The target is a DUF3052 domain-containing protein from Actinomycetes: MGLTPGMVVQELGWDSDTDDGLRVALEDAIDGDLVDGDYGNVVDAVLLWWRADDGDLVDGLVDSLTDLVGGGVIWLLTPKIGRPGAVDAADIAEAAPDAGLAQTTAASVSKDWAATRLVAPKSIT

The starting design is a 65-residue minibinder: SPVARRRLRILERLIRRIKRLVAQGDPFYPYMLMVFQALAKRVGERGLAREDIERYRRRVRRALQ

Backbone model:
Amino acid sequence: MGLTPGMVVQELGWDSDTDDGLRVALEDAIDGDLVDGDYGNVVDAVLLWWRADDGDLVDGLVDSLTDLVGGGVIWLLTPKIGRPGAVDAADIAEAAPDAGLAQTTAASVSKDWAATRLVAPKSIT
Amino acid sequence: SPVARRRLRILERLIRRIKRLVAQGDPFYPYMLMVFQALAKRVGERGLAREDIERYRRRVRRALQ
């Protein structure tokens, strides 16, 4: 997922269904703890755990990018098809441009979770 | 509505971030402005008080000076 030591990574949408093994691996990769939604400063990346019933995805994505650095990344983590709260890939593809984000890749990251990489530009001209 | 209130809170956060980006001379601010305008349009389409939205838009314009 391109995370390196010293990055500030914000975790949003944590709940008891999140993948603890993935969280530990990501904290190991940045050599530090994930920050929560109350961090209050610029972050290099966001991990957003999102289930279909968490509300309007565009709203969640816009909220997630407000503290993001220019050129930063949101990793959208969604339950896989067949799991509670599954999010259809088509819904993600529709929501990303509405939130001003470009989807670059999607991958399985665990048994129950898929990750979609969404990028904010450094600038527009 | 609960949806409208959440969207207004997000707009407040966007305004604060735009102000910081402009003060820093950060070229990321036009992107954040585009995001703000898209969300403000979505909020206005469902009958939320337009005076509140226009007040937010004036705050953004002032921040861009």
């Amino acid at each position: 997922m391109g995370l390196t030591p010293g990055m500030v990574v914000q975790e949003l949408g944590w709940d008891s269904d999140t993948d603890d093994g993935l969280r530990v691996a990501l904290e190991d990769a940045i050599d530090g703890d994930l920050v929560d939604g109350d961090y209050g400063n610029v972050v290099d990346a966001v991990l957003l755990w999102w289930r279909a019933d968490d509300g309007d995805l565009v709203d969640g994505l816009v909220d997630s990018l407000t503290d993001l650095v220019g050129g930063g990344v949101i990793w959208l983590l969604t339950p896989k098809i067949g799991r509670p709260g599954a999010v259809d890939a088509a819904d993600i593809a529709e929501a990303a441009p509405d939130a001003g984000l470009a989807q670059t890749t999607a991958a399985s990251v665990s048994k129950d979770w898929a990750a979609t990489r969404l990028v904010a530009p450094k600038s527009i001209t | 509505s609960p949806v409208a209130r959440r969207r207004l809170r997000i707009l407040e956060r966007l305004i604060r971030r735009i102000k910081r980006l402009v003060a820093q001379g950060d070229p990321f601010y036009p992107y954040m402005l585009m995001v703000f305008q898209a969300l403000a349009k979505r909020v206005g389409e469902r009958g939320l008080a337009r005076e509140d939205i226009e007040r937010y838009r004036r705050r953004v314009r002032r921040a861009l000076q």

The site centres on a target helix that exposes Val58, Val62, Leu65 and Thr66 beside an acidic row of Asp56, Asp59, Asp63 and Asp67. Target loops carrying Gly100, Pro121 and Ile124 extend the nonpolar surface. The binder's first helix faces the acidic row with several arginines, while its second runs along the nonpolar side. All structures and outcomes here come from prediction, and none has been measured.

The first trial, Arg6Tyr in the binder's first helix, scores above the starting design. The arginine forms a salt bridge with target Asp63; the tyrosine hydrogen-bonds to that same residue and also rests against it and Asp59. The ring probably helps by covering more surface while keeping a polar link. This variant becomes the reference, the best design so far, on which subsequent replacements are made.

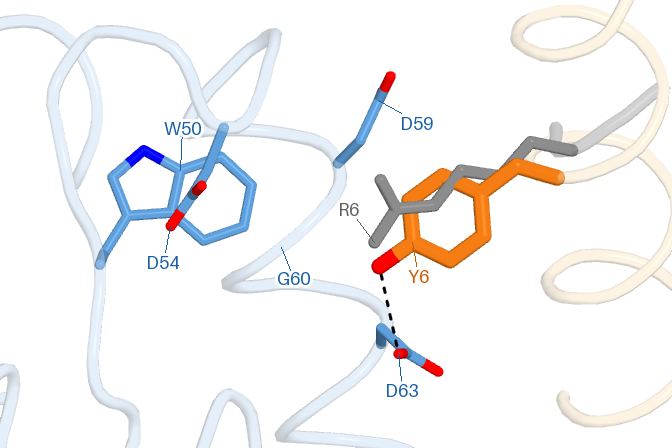
Arg6Tyr beside target Trp50, Asp59 and Asp63, with the old side chain gray, the new one orange and target residues blue. Each close-up shows one of several predicted models, with close polar atoms joined by dashes; the text follows the consensus of the predictions, so the two can differ.

Arg13Val with Phe28Ser scores far below the reference. Binder Arg13 pairs with target Asp63 and Asp67 and hydrogen-bonds to Thr66, while binder Phe28 covers target Val69, Gly70 and Ala120. The variant cannot be placed reliably, and losing either the charge or the ring could be responsible.

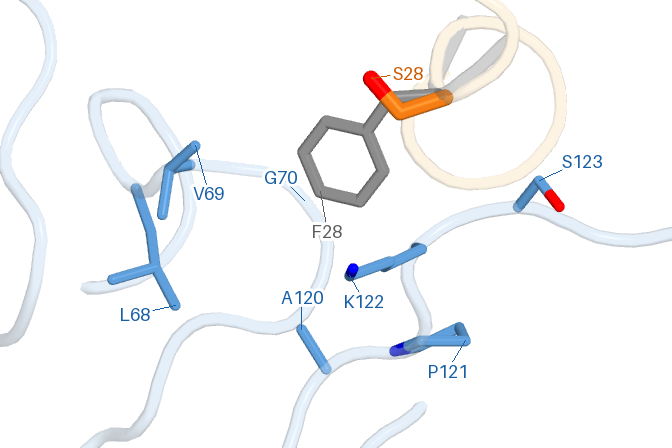
Phe28Ser, with the variant laid onto the reference pose, near target Val69, Gly70 and Ala120.

Combining Arg13Pro and Tyr31His is expected to give a much weaker binder. Proline cannot make the salt bridges of Arg13 and tends to disrupt a helix. In the second helix, histidine offers a smaller, more polar ring where Tyr31 lies among target Leu65, Gly100, Ala120, Pro121 and Ile124. With no dependable model of this complex, both explanations remain inferences.

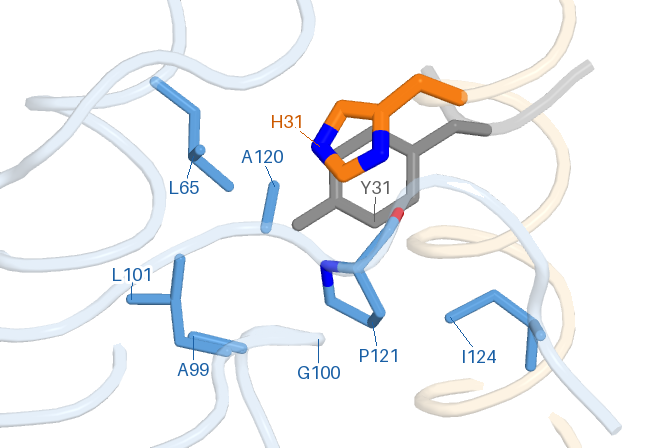
Tyr31His among target Leu65, Gly100, Pro121 and Ile124.

Tyr31Phe with Leu39Tyr, both in the second helix, scores far above the reference. Phe31 gives up a hydrogen bond to the backbone of target Gly100 but keeps most of its nonpolar neighbours. Leu39 only grazes target Asp59 and Val62, whereas Tyr39 lies against both and hydrogen-bonds to Asp59. Elsewhere, binder Arg46 gains a salt bridge to target Asp56, and binder Arg17 adds contacts with target Thr66 and the Asp67 backbone. Fuller packing plausibly contributes, though the credit belongs to the pair, and both replacements enter the reference.

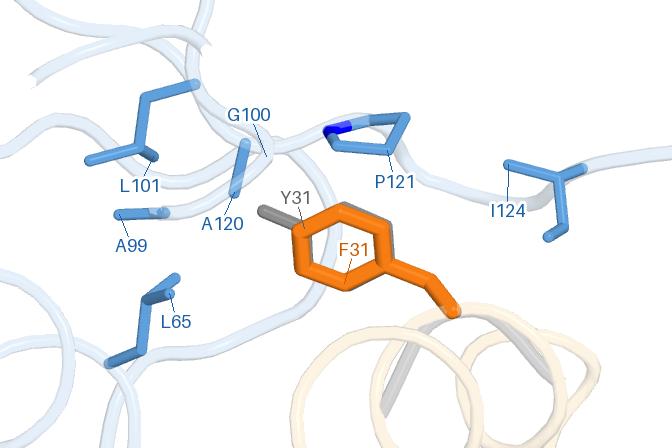
Tyr31Phe among target Leu65, Gly100, Pro121 and Ile124.

The next trial, Ile10Tyr with Tyr39Met, scores far below this new reference. Binder Ile10 sits in the middle of the interface against target Asp59, Val62 and Asp63, where tyrosine may be too bulky. Methionine meanwhile removes the neighbouring ring at position 39. The prediction settles on no trustworthy arrangement, so the new contacts are unknown.

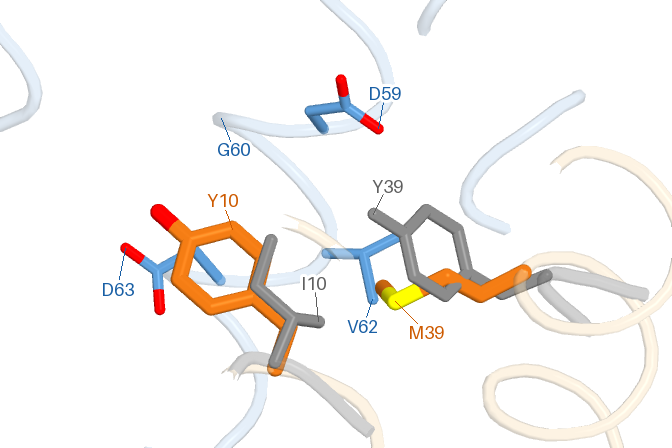
Ile10Tyr and Tyr39Met, with the variant laid onto the reference pose, near target Asp59, Val62 and Asp63.

Val43Arg alone is expected to make a weaker binder. The valine hardly reaches target Asp59, and the arginine forms salt bridges with both Asp56 and Asp59. However, binder Arg46 loses its bridge to target Asp56, and binder Arg17 its bond to the target Asp67 backbone. The added arginine may simply compete for carboxylates that already have partners.

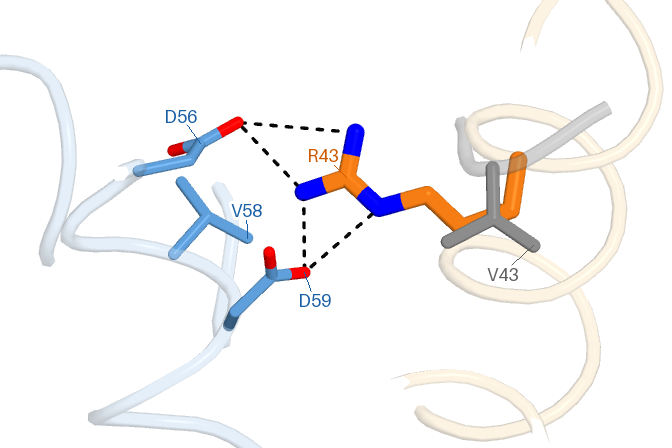
Val43Arg beside target Asp56, Val58 and Asp59.

With Tyr6Trp and Tyr39Leu, the design scores far below the reference. Trp6 spreads over target Trp50, Asp59, Gly60 and Asp63 but lacks the hydrogen bond to Asp63. Leu39 again makes only glancing contact with target Asp59 and Val62, and binder Arg42 loses a salt bridge to target Asp98. The wider footprint at position 6 apparently does not make up for these losses.

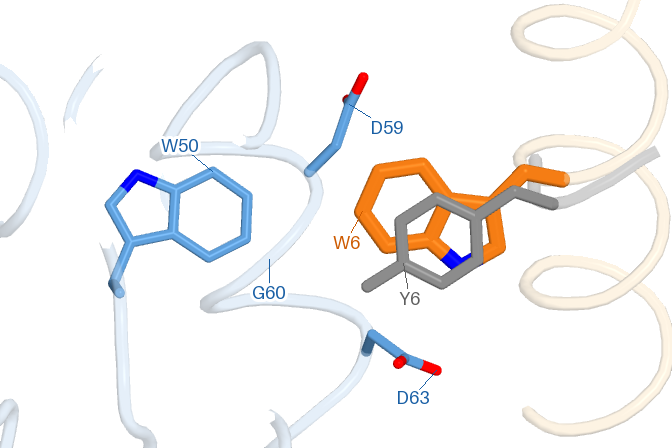
Tyr6Trp beside target Trp50, Asp59, Gly60 and Asp63.

Arg16Asp scores about level with the reference and is not carried forward. Neither side chain at this first-helix position holds a steady contact with the target, which probably explains why a charge reversal is tolerated even against so acidic a partner.

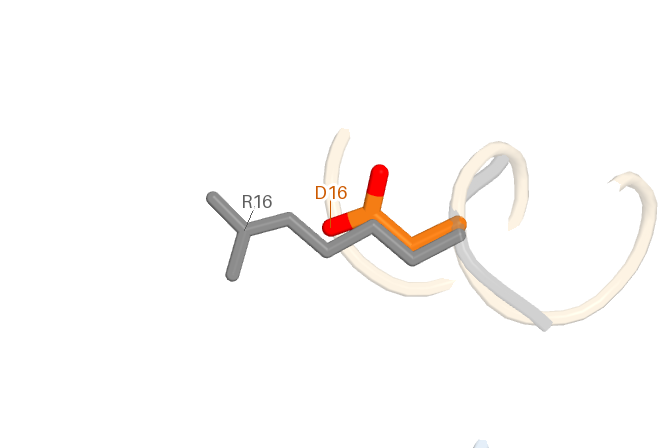
Arg16Asp, with no target residue near enough to draw.

A variant carrying Arg7Asn and Phe31Val is expected to be a weaker binder. Arg7 bridges target Asp56 and Asp59, while asparagine offers just a hydrogen bond to Asp59. Val31 touches target Pro121 and Ser123 but no longer reaches Leu65, Gly100 or Ile124. Reduced charge pairing and shallower packing could each contribute.

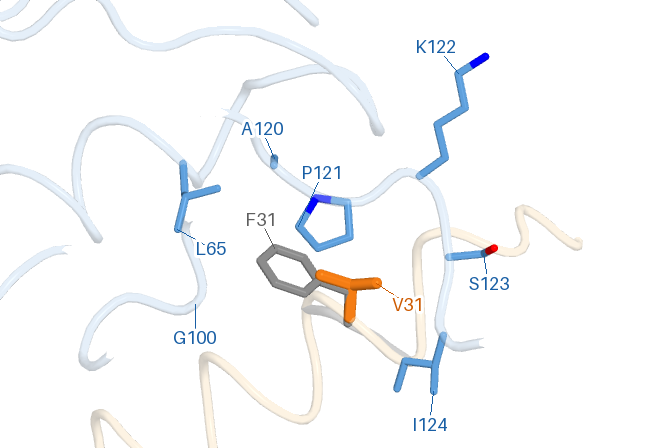
Phe31Val near target Leu65, Gly100, Pro121, Ser123 and Ile124.

Tyr39Met with Arg46Glu scores far below the reference. Met39 still touches target Asp59 but loses the hydrogen bond and the contact with Val62. Glu46 has no stable partner, and it puts a negative charge where arginine paired with target Asp56. Repulsion may therefore compound the poorer packing.

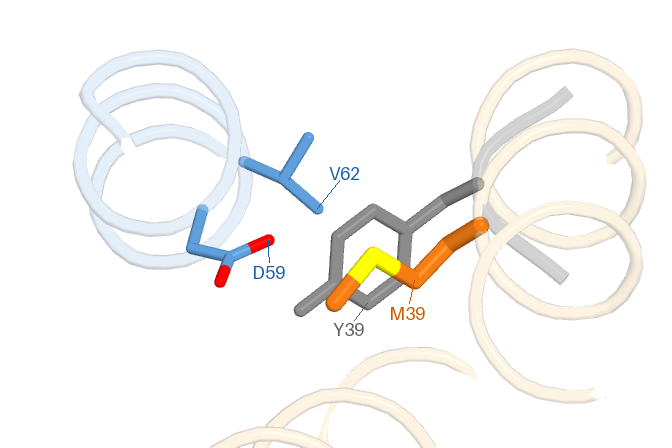
Tyr39Met beside target Asp59 and Val62.

Replacing two arginines, through Arg7Met and Arg46Met, gives a design that scores below the reference. Met7 only brushes target Asp59, and Met46 makes no lasting contact, so the salt bridges from both positions disappear. Binder Arg9 and Arg42 pick up bridges to target Asp63 and Asp59, respectively, which may cushion the loss. A long side chain without the charge seems insufficient here.

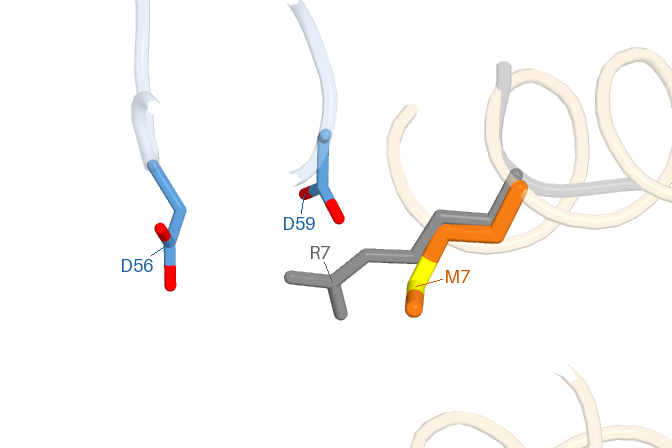
Arg7Met beside target Asp56 and Asp59.

Ile10Lys with Phe31Trp is expected to be a far weaker binder. No reliable bound structure emerges, so only the old contacts offer clues. Lysine would bring a charge against target Val62, which the nearby aspartates may not offset, and tryptophan may overfill the space between target Leu65 and Pro121.

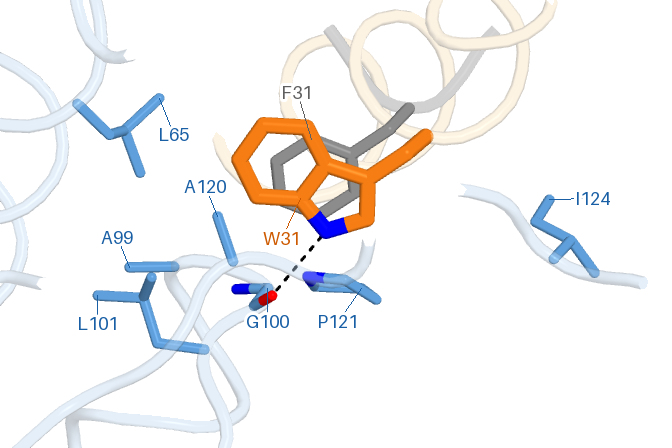
Phe31Trp among target Leu65, Gly100, Pro121 and Ile124.

Leu8Arg with Tyr39Phe scores above the reference, and both replacements are carried forward. Phe39 keeps the packing against target Asp59 and Val62 without the hydrogen bond, suggesting that the ring is what matters. Position 8 has no persistent target contact before or after, although neighbouring binder Arg9 gains a salt bridge to target Asp63 and a hydrogen bond to the target Gly37 backbone. Arg8 might help through overall charge or by replacing an exposed nonpolar group, but its effect is not isolated.

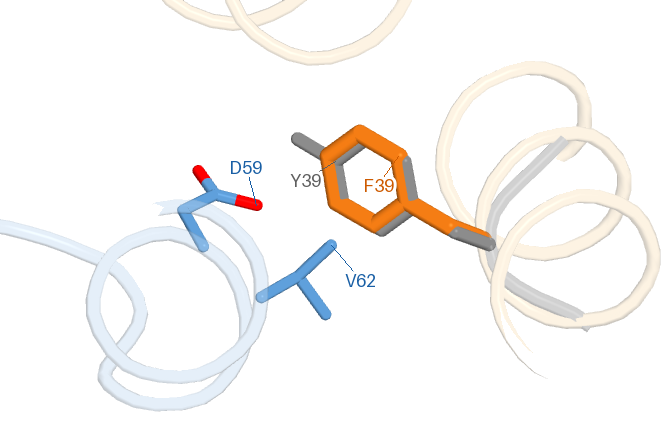
Tyr39Phe beside target Asp59 and Val62.

Against this reference, Tyr6Ile with Arg42Met is expected to be a much weaker binder. Ile6 loses the tyrosine's hold on target Asp59 and Asp63. Met42 preserves the contact with target Val58 but cannot form the arginine's salt bridges to Asp56 and Asp98. Each helix thus gives up polar links to the acidic surface, a likely source of the decline.

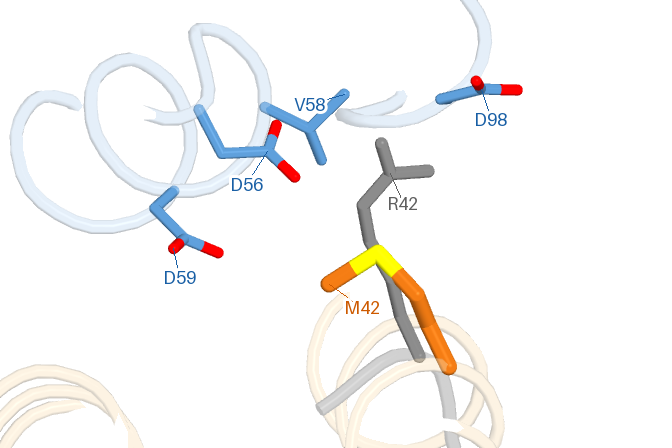
Arg42Met near target Asp56, Val58, Asp59 and Asp98.

The pairing of Arg7His and Met32Phe scores far below the reference. His7 trades salt bridges with target Asp56 and Asp59 for a hydrogen bond to Asp59. Phe32 settles against target Leu65 and Thr66, which methionine only skims, but binder Tyr6 loses contact with target Asp59, and binder Arg9 with target Gly37 and Asp38. Beyond the lost charge, the larger ring may shift how the binder sits.

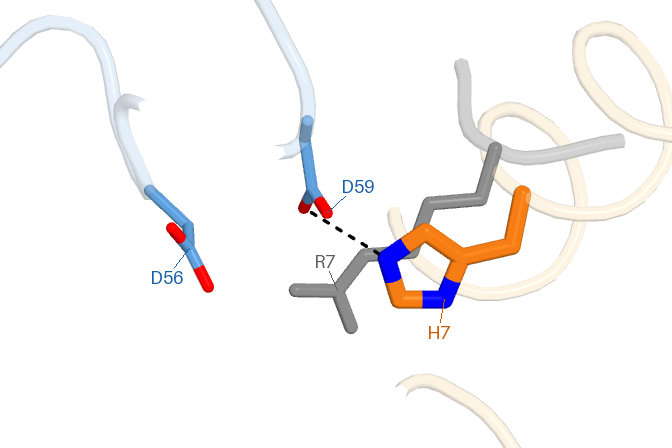
Arg7His beside target Asp56 and Asp59.

Arg13Gln with Phe31Ile scores below the reference. Gln13 stays against target Thr66 but lacks the hydrogen bond to it and the bridges to Asp63 and Asp67. Ile31 meets target Pro121, Ser123 and Ile124 while missing Leu65 and Gly100. Like valine, it seems too short to span this patch, though the two replacements cannot be weighed separately.

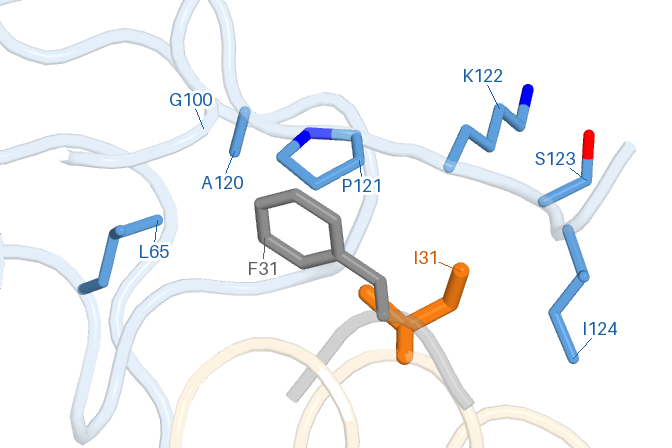
Phe31Ile near target Leu65, Gly100, Pro121, Ser123 and Ile124.

Ile15Val with Phe39Tyr scores about the same as the reference, which is retained. Position 15 makes no steady target contact with either side chain. Tyr39 restores the hydrogen bond to target Asp59 and keeps the same packing partners. Unless the two replacements offset each other, the hydroxyl matters little.

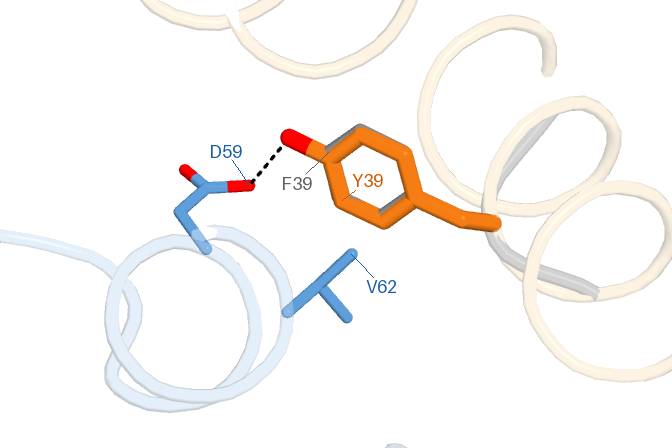
Phe39Tyr beside target Asp59 and Val62.

The best design overall carries Arg6Tyr, Leu8Arg, Tyr31Phe and Leu39Phe, has a confidently predicted interface, and scores far above the start: SPVARYRRRILERLIRRIKRLVAQGDPFYPFMLMVFQAFAKRVGERGLAREDIERYRRRVRRALQ

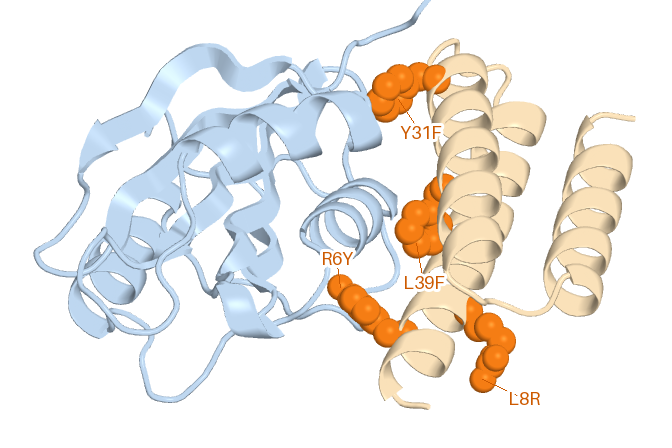
The whole final complex, with the target pale blue, the binder pale orange and the side chains that differ from the start as orange spheres.

The predictions favor a binder with a closely fitted nonpolar centre and positive charge around it. Binder Ile10, Leu14, Val35 and Phe39 cover the target helix around Val62, while binder Phe28, Pro30, Phe31 and Met34 cover the patch around target Pro121 and Ile124. Position 39 does best with an aromatic ring, either phenylalanine or tyrosine, and position 31 with phenylalanine, which reaches from target Leu65 to Ile124. At position 6, tyrosine combines packing with a hydrogen bond to target Asp63. Binder arginines 7, 9, 13, 42 and 46 pair with the target's aspartates, and arginines 17 and 20 bond to its backbone. Positions 15 and 16 appear more tolerant.

Although most of the evidence comes from paired replacements, the predictions argue against removing the salt-bridging arginines, putting bulk or charge at position 10, using smaller or larger side chains at 31, or giving up the ring at 39. They also disfavor an extra arginine at 43, where the nearby target aspartates already have partners.